Interviewer: The target is a bacterial four helix bundle protein: MAVKSYRDLIVWQKAMDVADDIYSLTSRFPKNEAYGLTSQLRRASVSIPSNIAEGQSRGTTTEFLRFLSIAQGSRAEVETQLLLSKRLAYIDDEELYKALKDLEEIAKMLHTLIESLTAKINGL
The starting nanobody, numbered sequentially along its chain, is: QVQLVESGGGLVQAGGSLRLSCAASGFTVSKEDMWWYRQAPGKEREWVAAIYRYGGSTWYADSVKGRFTISRDNAKNTVYLQMNSLKPEDTAVYYCNVKKPGPGGPLEKYWGQGTQVTVSA

Backbone model:
Amino acid sequence: MAVKSYRDLIVWQKAMDVADDIYSLTSRFPKNEAYGLTSQLRRASVSIPSNIAEGQSRGTTTEFLRFLSIAQGSRAEVETQLLLSKRLAYIDDEELYKALKDLEEIAKMLHTLIESLTAKINGL
Amino acid sequence: QVQLVESGGGLVQAGGSLRLSCAASGFTVSKEDMWWYRQAPGKEREWVAAIYRYGGSTWYADSVKGRFTISRDNAKNTVYLQMNSLKPEDTAVYYCNVKKPGPGGPLEKYWGQGTQVTVSA
Repeated sequence: MAVKSYRDLIVWQKAMDVADDIYSLTSRFPKNEAYGLTSQLRRASVSIPSNIAEGQSRGTTTEFLRFLSIAQGSRAEVETQLLLSKRLAYIDDEELYKALKDLEEIAKMLHTLIESLTAKINGL
Repeated sequence: QVQLVESGGGLVQAGGSLRLSCAASGFTVSKEDMWWYRQAPGKEREWVAAIYRYGGSTWYADSVKGRFTISRDNAKNTVYLQMNSLKPEDTAVYYCNVKKPGPGGPLEKYWGQGTQVTVSA
């Protein structure tokens, strides 16, 4: 992979955009959620690009794969918490759909990257 | 006392253009995500376009992408929908919408009265 830094990775860029969107969306949540769903969504959304960056920076393909798997887990956590936010009527169907579509794109990019890197380490 | 007033609808031939306006009062459009929806006769209301409060990024339904452009004028507290290459299937009442938190926490949605767009073949 001829990437000069994790900032060149499209999946990292997309994950940063999702984090921005989550901060914007949760800024509207009730104040009694400040240490509840608001905090949890923001933490999980930041974790996606953070794990991508940490994995890439550790310098081995095996470590990168580990952190990409953690990033996929964080993506699923954001999805779960958005679905709950919809049940609580903090967001509507259109807002949920946009966020889920962006998370699905991240899931596909992570899957493709994981497959590529797994093929690279086969034969150890 | 959130109020939204749409205007600019009318009758236009297929391939034509219209610009809809949504004048807002009771809140500042630059501090809210603003949406356009439409409702054709006998159909459910569907979203068309949105503009985000931060950074002004936009999002469009697939059926209008590349043909419609949402924008805002913060000085006039107004949101626009530029509709180009109109098709008969774009015929609908068009609504402006803002989503704000309600007193109990659940979302409240505010709508204008709508403006009719009719596209003839």

Designer: All structures and mutation effects here are computed predictions, not measurements.

Interviewer: The binder's Arg53, in CDR2, hydrogen-bonds to target Ser24 and Ser27, while Lys99, in CDR3, forms a salt bridge with target Asp92. Does Arg53Ser with Lys99His favour predicted binding?

Designer: It strongly disfavours predicted binding, and no reliable pose emerges. Both replacements are shorter and probably miss those partners, but their effects can't be separated.

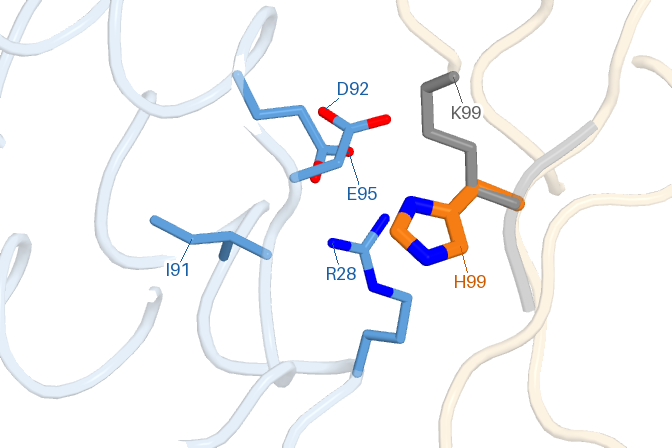
Lys99His overlaid on the earlier pose, with the old side chain gray, the new one orange, and target Arg28, Asp92 and Glu95 blue. In every panel, a dashed line is a polar contact in that particular model; the text follows the consensus of the predictions, so the two can differ.

Interviewer: The binder's Trp59, in CDR2, rests against target Glu94 and Lys98. True or false: Trp59Glu with Arg53Leu boosts predicted affinity.

Designer: False; it falls sharply, leaving the placement uncertain. Leucine lacks arginine's hydrogen-bonding groups, and glutamate may be repelled by Glu94.

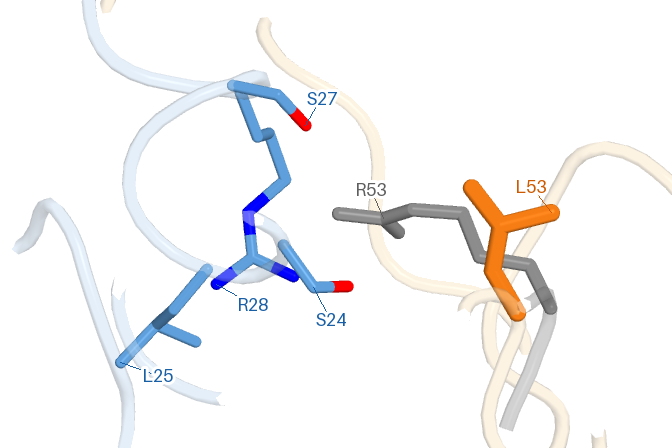
Arg53Leu overlaid on the earlier pose, near target Ser24, Ser27 and Arg28.

Interviewer: The binder's Tyr52, in CDR2, touches target Asp21. Its Leu107, in CDR3, meets target Arg28, Ile91 and Asp92, with a backbone hydrogen bond to Ala89. Judge Tyr52Arg with Leu107Phe: does modelled binding drop?

Designer: Yes, steeply, with no dependable pose. Either new shape might fit poorly.

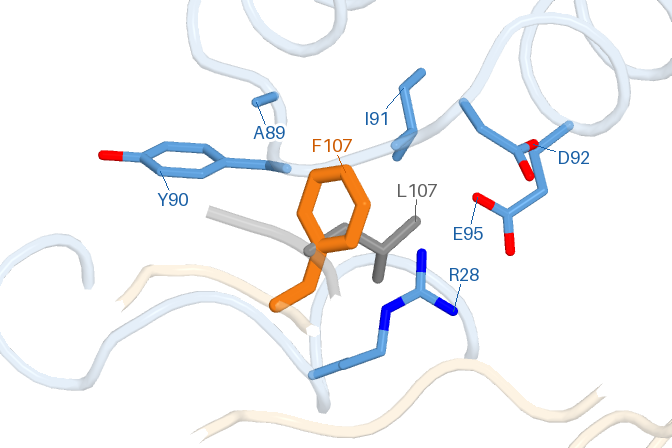
Leu107Phe overlaid on the earlier pose, near target Arg28, Ala89 and Ile91.

Interviewer: In the binder's CDR3, Pro101 touches target Arg28 and Pro106 touches target Ala89. How does Pro101Tyr with Pro106Gln fare?

Designer: It heavily disfavours predicted binding, and the complex is uncertain. Replacing both prolines with larger residues may reshape the loop.

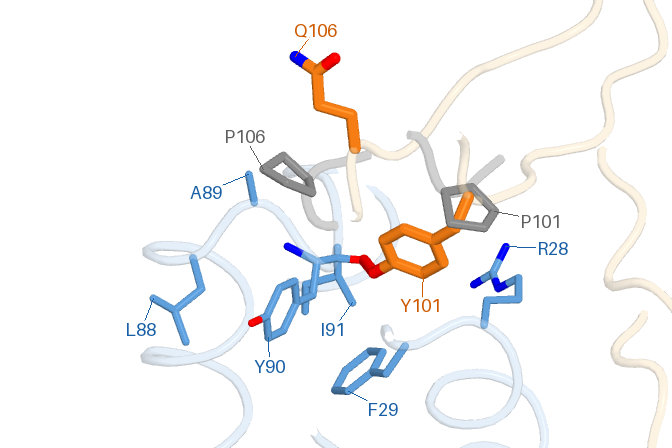
Pro101Tyr and Pro106Gln near target Arg28 and Ala89.

Interviewer: The binder's Lys109, in CDR3, also forms a salt bridge with target Asp92. True or false: Lys109Asn raises expected affinity.

Designer: False; it goes far down, without a trustworthy pose. Short, neutral asparagine may lose touch with Asp92, though that hardly explains so large a fall.

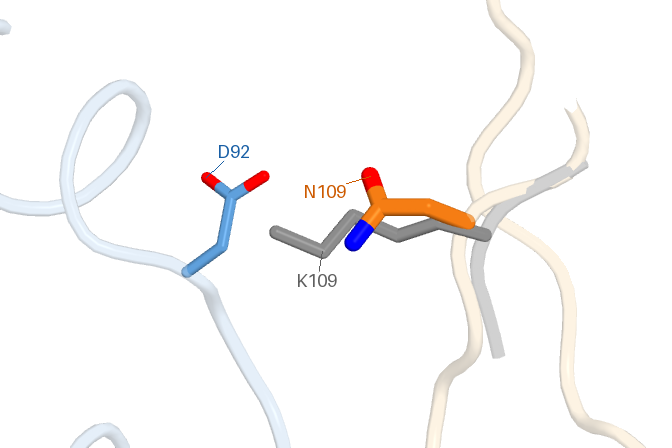
Lys109Asn overlaid on the earlier pose, near target Asp92.

Interviewer: The binder's Tyr54, in CDR2, lies against target Ser24. Does predicted binding drop with Tyr54His?

Designer: No, it holds about steady. Histidine makes no consistent contact, while binder Leu107 picks up target Tyr90. The tyrosine ring seems dispensable here, but the starting design remains the current lead.

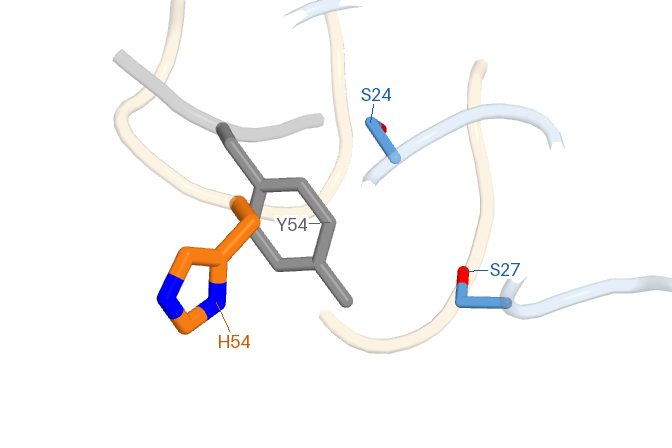
Tyr54His near target Ser24 and Ser27.

Interviewer: Lys99Arg with Leu107Met changes two binder residues touching target Asp92. Is that favourable or unfavourable?

Designer: It is predicted to be very unfavourable, with no clear docking. Arginine keeps the charge and methionine stays hydrophobic, so exact shape probably matters at one or both positions.

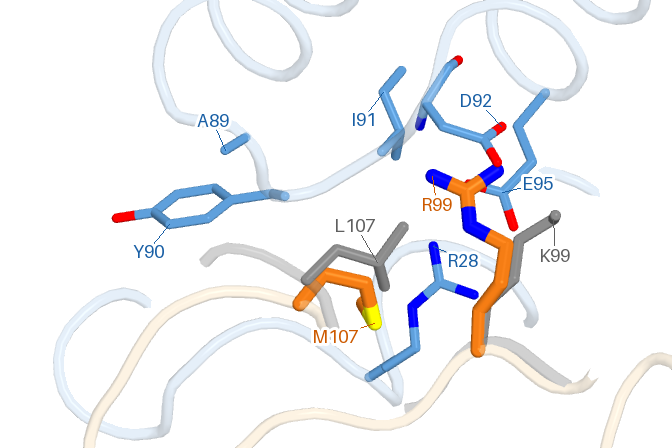
Leu107Met and Lys99Arg overlaid on the earlier pose, near target Arg28, Ile91 and Asp92.

Interviewer: The binder's Glu32, in CDR1, has no stable target contact. True or false: Glu32Tyr with Lys99Arg boosts computed affinity.

Designer: False; it plunges, and the pose is unresolved. Arginine at 99 is the shared suspect in this round and the previous one, though neither isolates it.

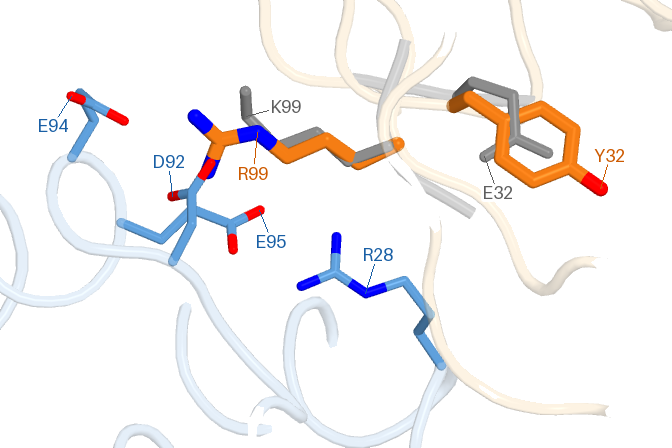
Lys99Arg and Glu32Tyr overlaid on the earlier pose, near target Arg28, Asp92 and Glu95.

Interviewer: Arg53Ser with Trp59Asp revisits the binder's contacts with the target serines and with Glu94 and Lys98. Does modelled binding drop?

Designer: Yes, it drops, and the new contacts are uncertain. Lost hydrogen bonds or an acid replacing the broad ring beside Glu94 could be responsible.

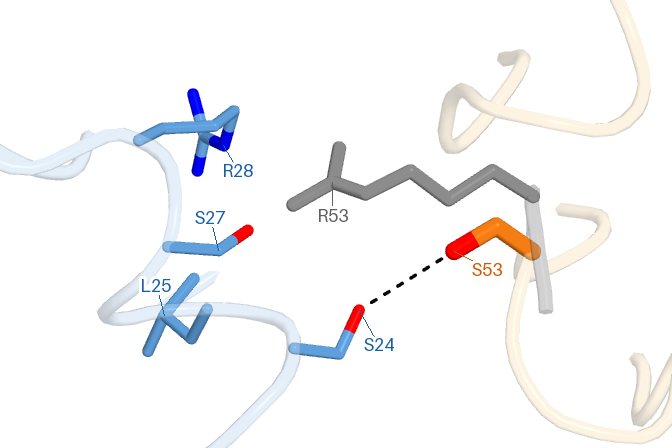
Arg53Ser near target Ser24, Ser27 and Arg28.

Interviewer: Pro101Ala with Lys109His alters the binder's contact with target Arg28 and a salt bridge to Asp92. Which way does it go?

Designer: It favours predicted binding and becomes the current lead. Ala101 still meets Arg28, while His109 only grazes Asp92. Binder Arg53 now nestles against target Ser24 and Ser27, and binder Tyr54 against target Tyr23. Perhaps a small shift seats CDR2 better, but neither mutation alone can take credit.

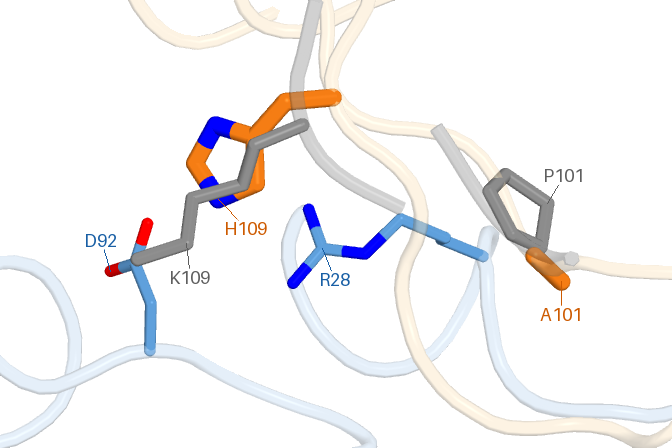
Lys109His and Pro101Ala near target Arg28 and Asp92.

Interviewer: Besides that packing, binder Tyr54 now hydrogen-bonds to both target serines. True or false: Arg53Lys with Tyr54Pro improves predicted affinity.

Designer: False; it goes down. Lys53 hydrogen-bonds to target Ser27, but Pro54 has no lasting contact. Proline lacks both an aromatic ring and a backbone NH, and may distort the loop.

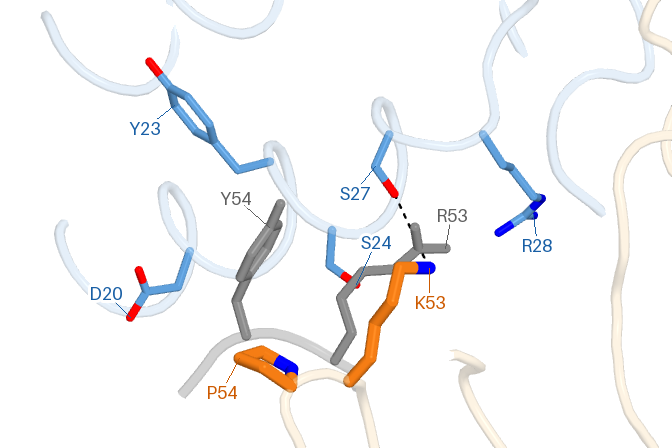
Arg53Lys and Tyr54Pro near target Tyr23, Ser24 and Ser27.

Interviewer: The binder's Ser57, in CDR2, hydrogen-bonds to target Asp21. Judge Ser57Arg: does expected binding drop?

Designer: No, it climbs, and the mutation joins the current lead. Arg57 forms salt bridges with target Asp17, Asp21 and Asp102. A long, positive side chain apparently suits this acidic patch enough to outweigh the target's nearby Lys98.

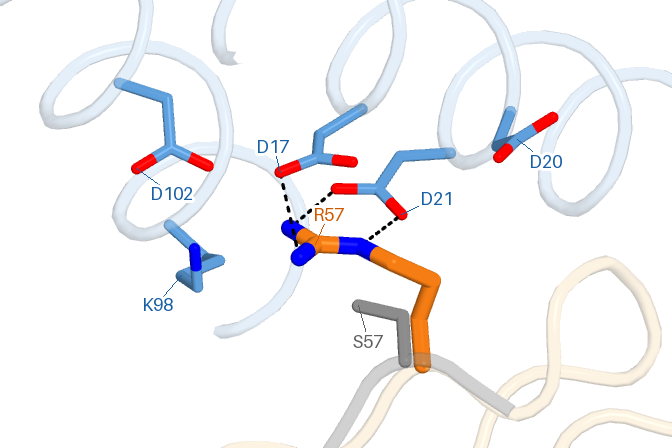
Ser57Arg near target Asp17, Asp21, Lys98 and Asp102.

Interviewer: The binder's Asp33, in CDR1, sits near the like-charged target Glu95, and its His109 brushes target Asp92. What does Asp33Asn with His109Lys do?

Designer: It favours modelled binding, so both are carried forward. Asn33 touches target Ser24 and hydrogen-bonds to its backbone, while the restored Lys109 regains its salt bridge. Less repulsion, the new hydrogen bond and the recovered charge pair could all contribute.

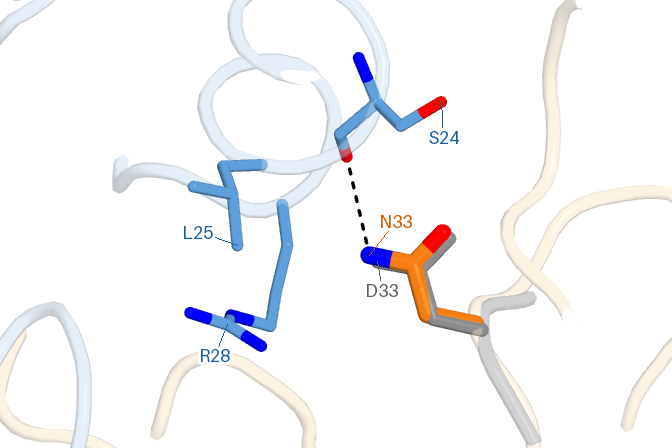
Asp33Asn near target Ser24, Leu25 and Arg28.

Interviewer: With binder Asn33 on target Ser24, binder Tyr52 lies across target Asp21, Ser24 and Leu25. True or false: Asn33Thr with Tyr52His boosts predicted affinity.

Designer: False; it falls a long way. His52 hydrogen-bonds to Asp21 but leaves Ser24 and Leu25, Thr33 scarcely reaches Ser24, and binder Tyr54 loses its contacts. New hydrogen bonds elsewhere apparently can't offset the looser fit along this helix.

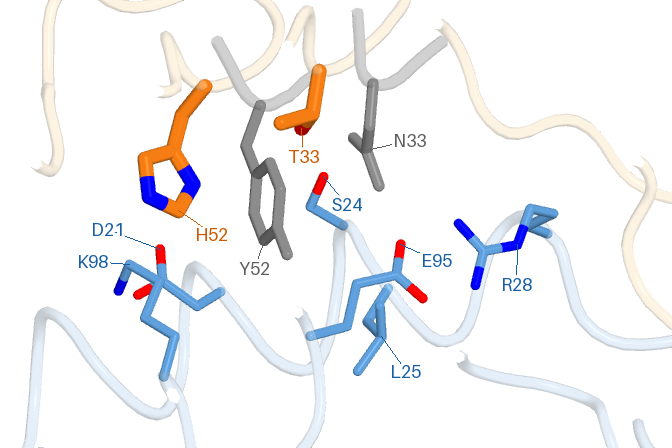
Tyr52His and Asn33Thr near target Asp21, Ser24 and Leu25.

Interviewer: Binder Tyr54 touches target Tyr23 and Ser24, and binder Leu107 holds the target loop from Ala89 to Asp92. Does computed binding drop with Tyr54Phe and Leu107Asn?

Designer: Yes, it drops. Phe54 keeps tyrosine's contacts. Asn107 hydrogen-bonds to target Arg28 and touches Tyr90 and Ile91, but loses Asp92 and the backbone bond to Ala89. That makes Leu107Asn the likelier cause, without proving it.

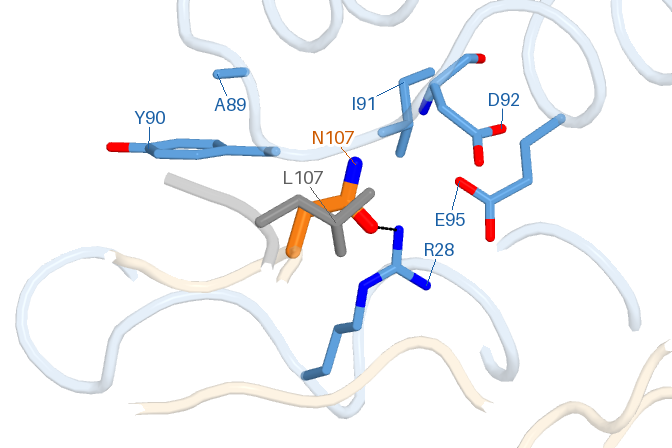
Leu107Asn near target Arg28, Ala89, Tyr90 and Ile91.

Interviewer: Binder Lys99 sits among target Arg28, Asp92 and Glu95, bridging to Asp92. Does Lys99Glu favour or disfavour predicted binding?

Designer: It greatly disfavours it, and no convincing pose remains. Reversing the charge probably turns attraction to those acids into repulsion.

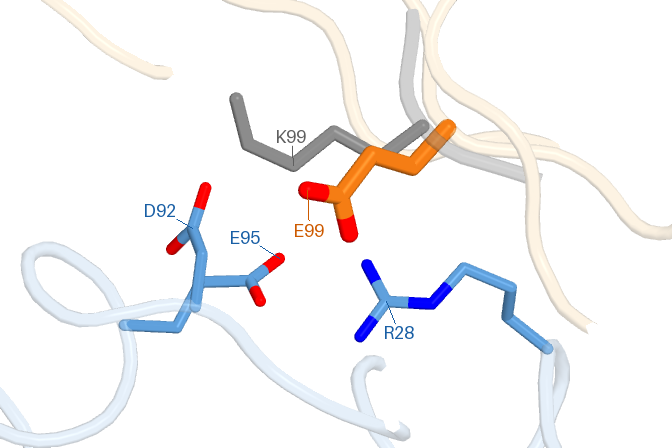
Lys99Glu overlaid on the earlier pose, near target Arg28, Asp92 and Glu95.

Interviewer: Which design comes out best overall?

Designer: The one carrying Asp33Asn, Ser57Arg and Pro101Ala, with lysine back at 109. Its interface is confidently modelled, and it is predicted to bind far better than the start: QVQLVESGGGLVQAGGSLRLSCAASGFTVSKENMWWYRQAPGKEREWVAAIYRYGGRTWYADSVKGRFTISRDNAKNTVYLQMNSLKPEDTAVYYCNVKKAGPGGPLEKYWGQGTQVTVSA

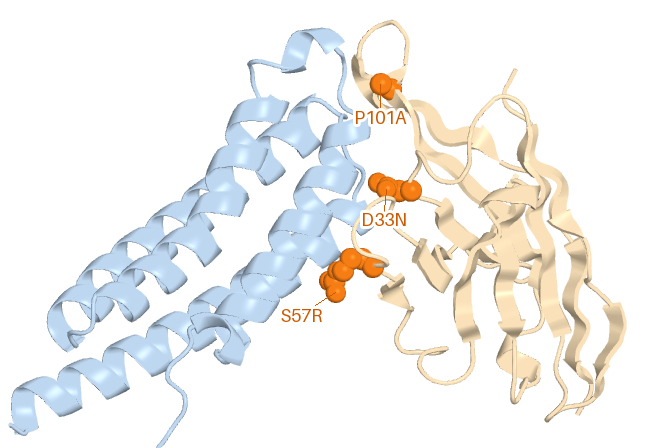
The final complex, with the target pale blue, the binder pale orange and the changed side chains as orange spheres.

Interviewer: What does this target want from a binder?

Designer: The predictions favour positive side chains facing its acids: binder Arg57 at target Asp17 and Asp21, and binder Lys99 and Lys109 at target Asp92. Single mutations support each, although histidine at 109 is tolerated alongside Ala101.

The other preferences are less certain, resting on paired mutations or modelled contacts. Along the target helix from Asp21 to Ser27, they are the binder's neutral Asn33, aromatic Tyr52 and long Arg53, with some latitude in the ring at 54. Against target Arg28 and the Ala89 loop, they are the binder's small Ala101, rigid Pro106 and hydrophobic Leu107. The binder's aromatic Trp35, Tyr37 and Trp47 cover target Glu94, and its Trp59 covers target Asp21 and Lys98.

The predictions argue against glutamate at binder position 99 and asparagine at 109 and, more tentatively, against acids at 33 or 59, arginine or histidine at 99, proline at 54 and replacing Leu107.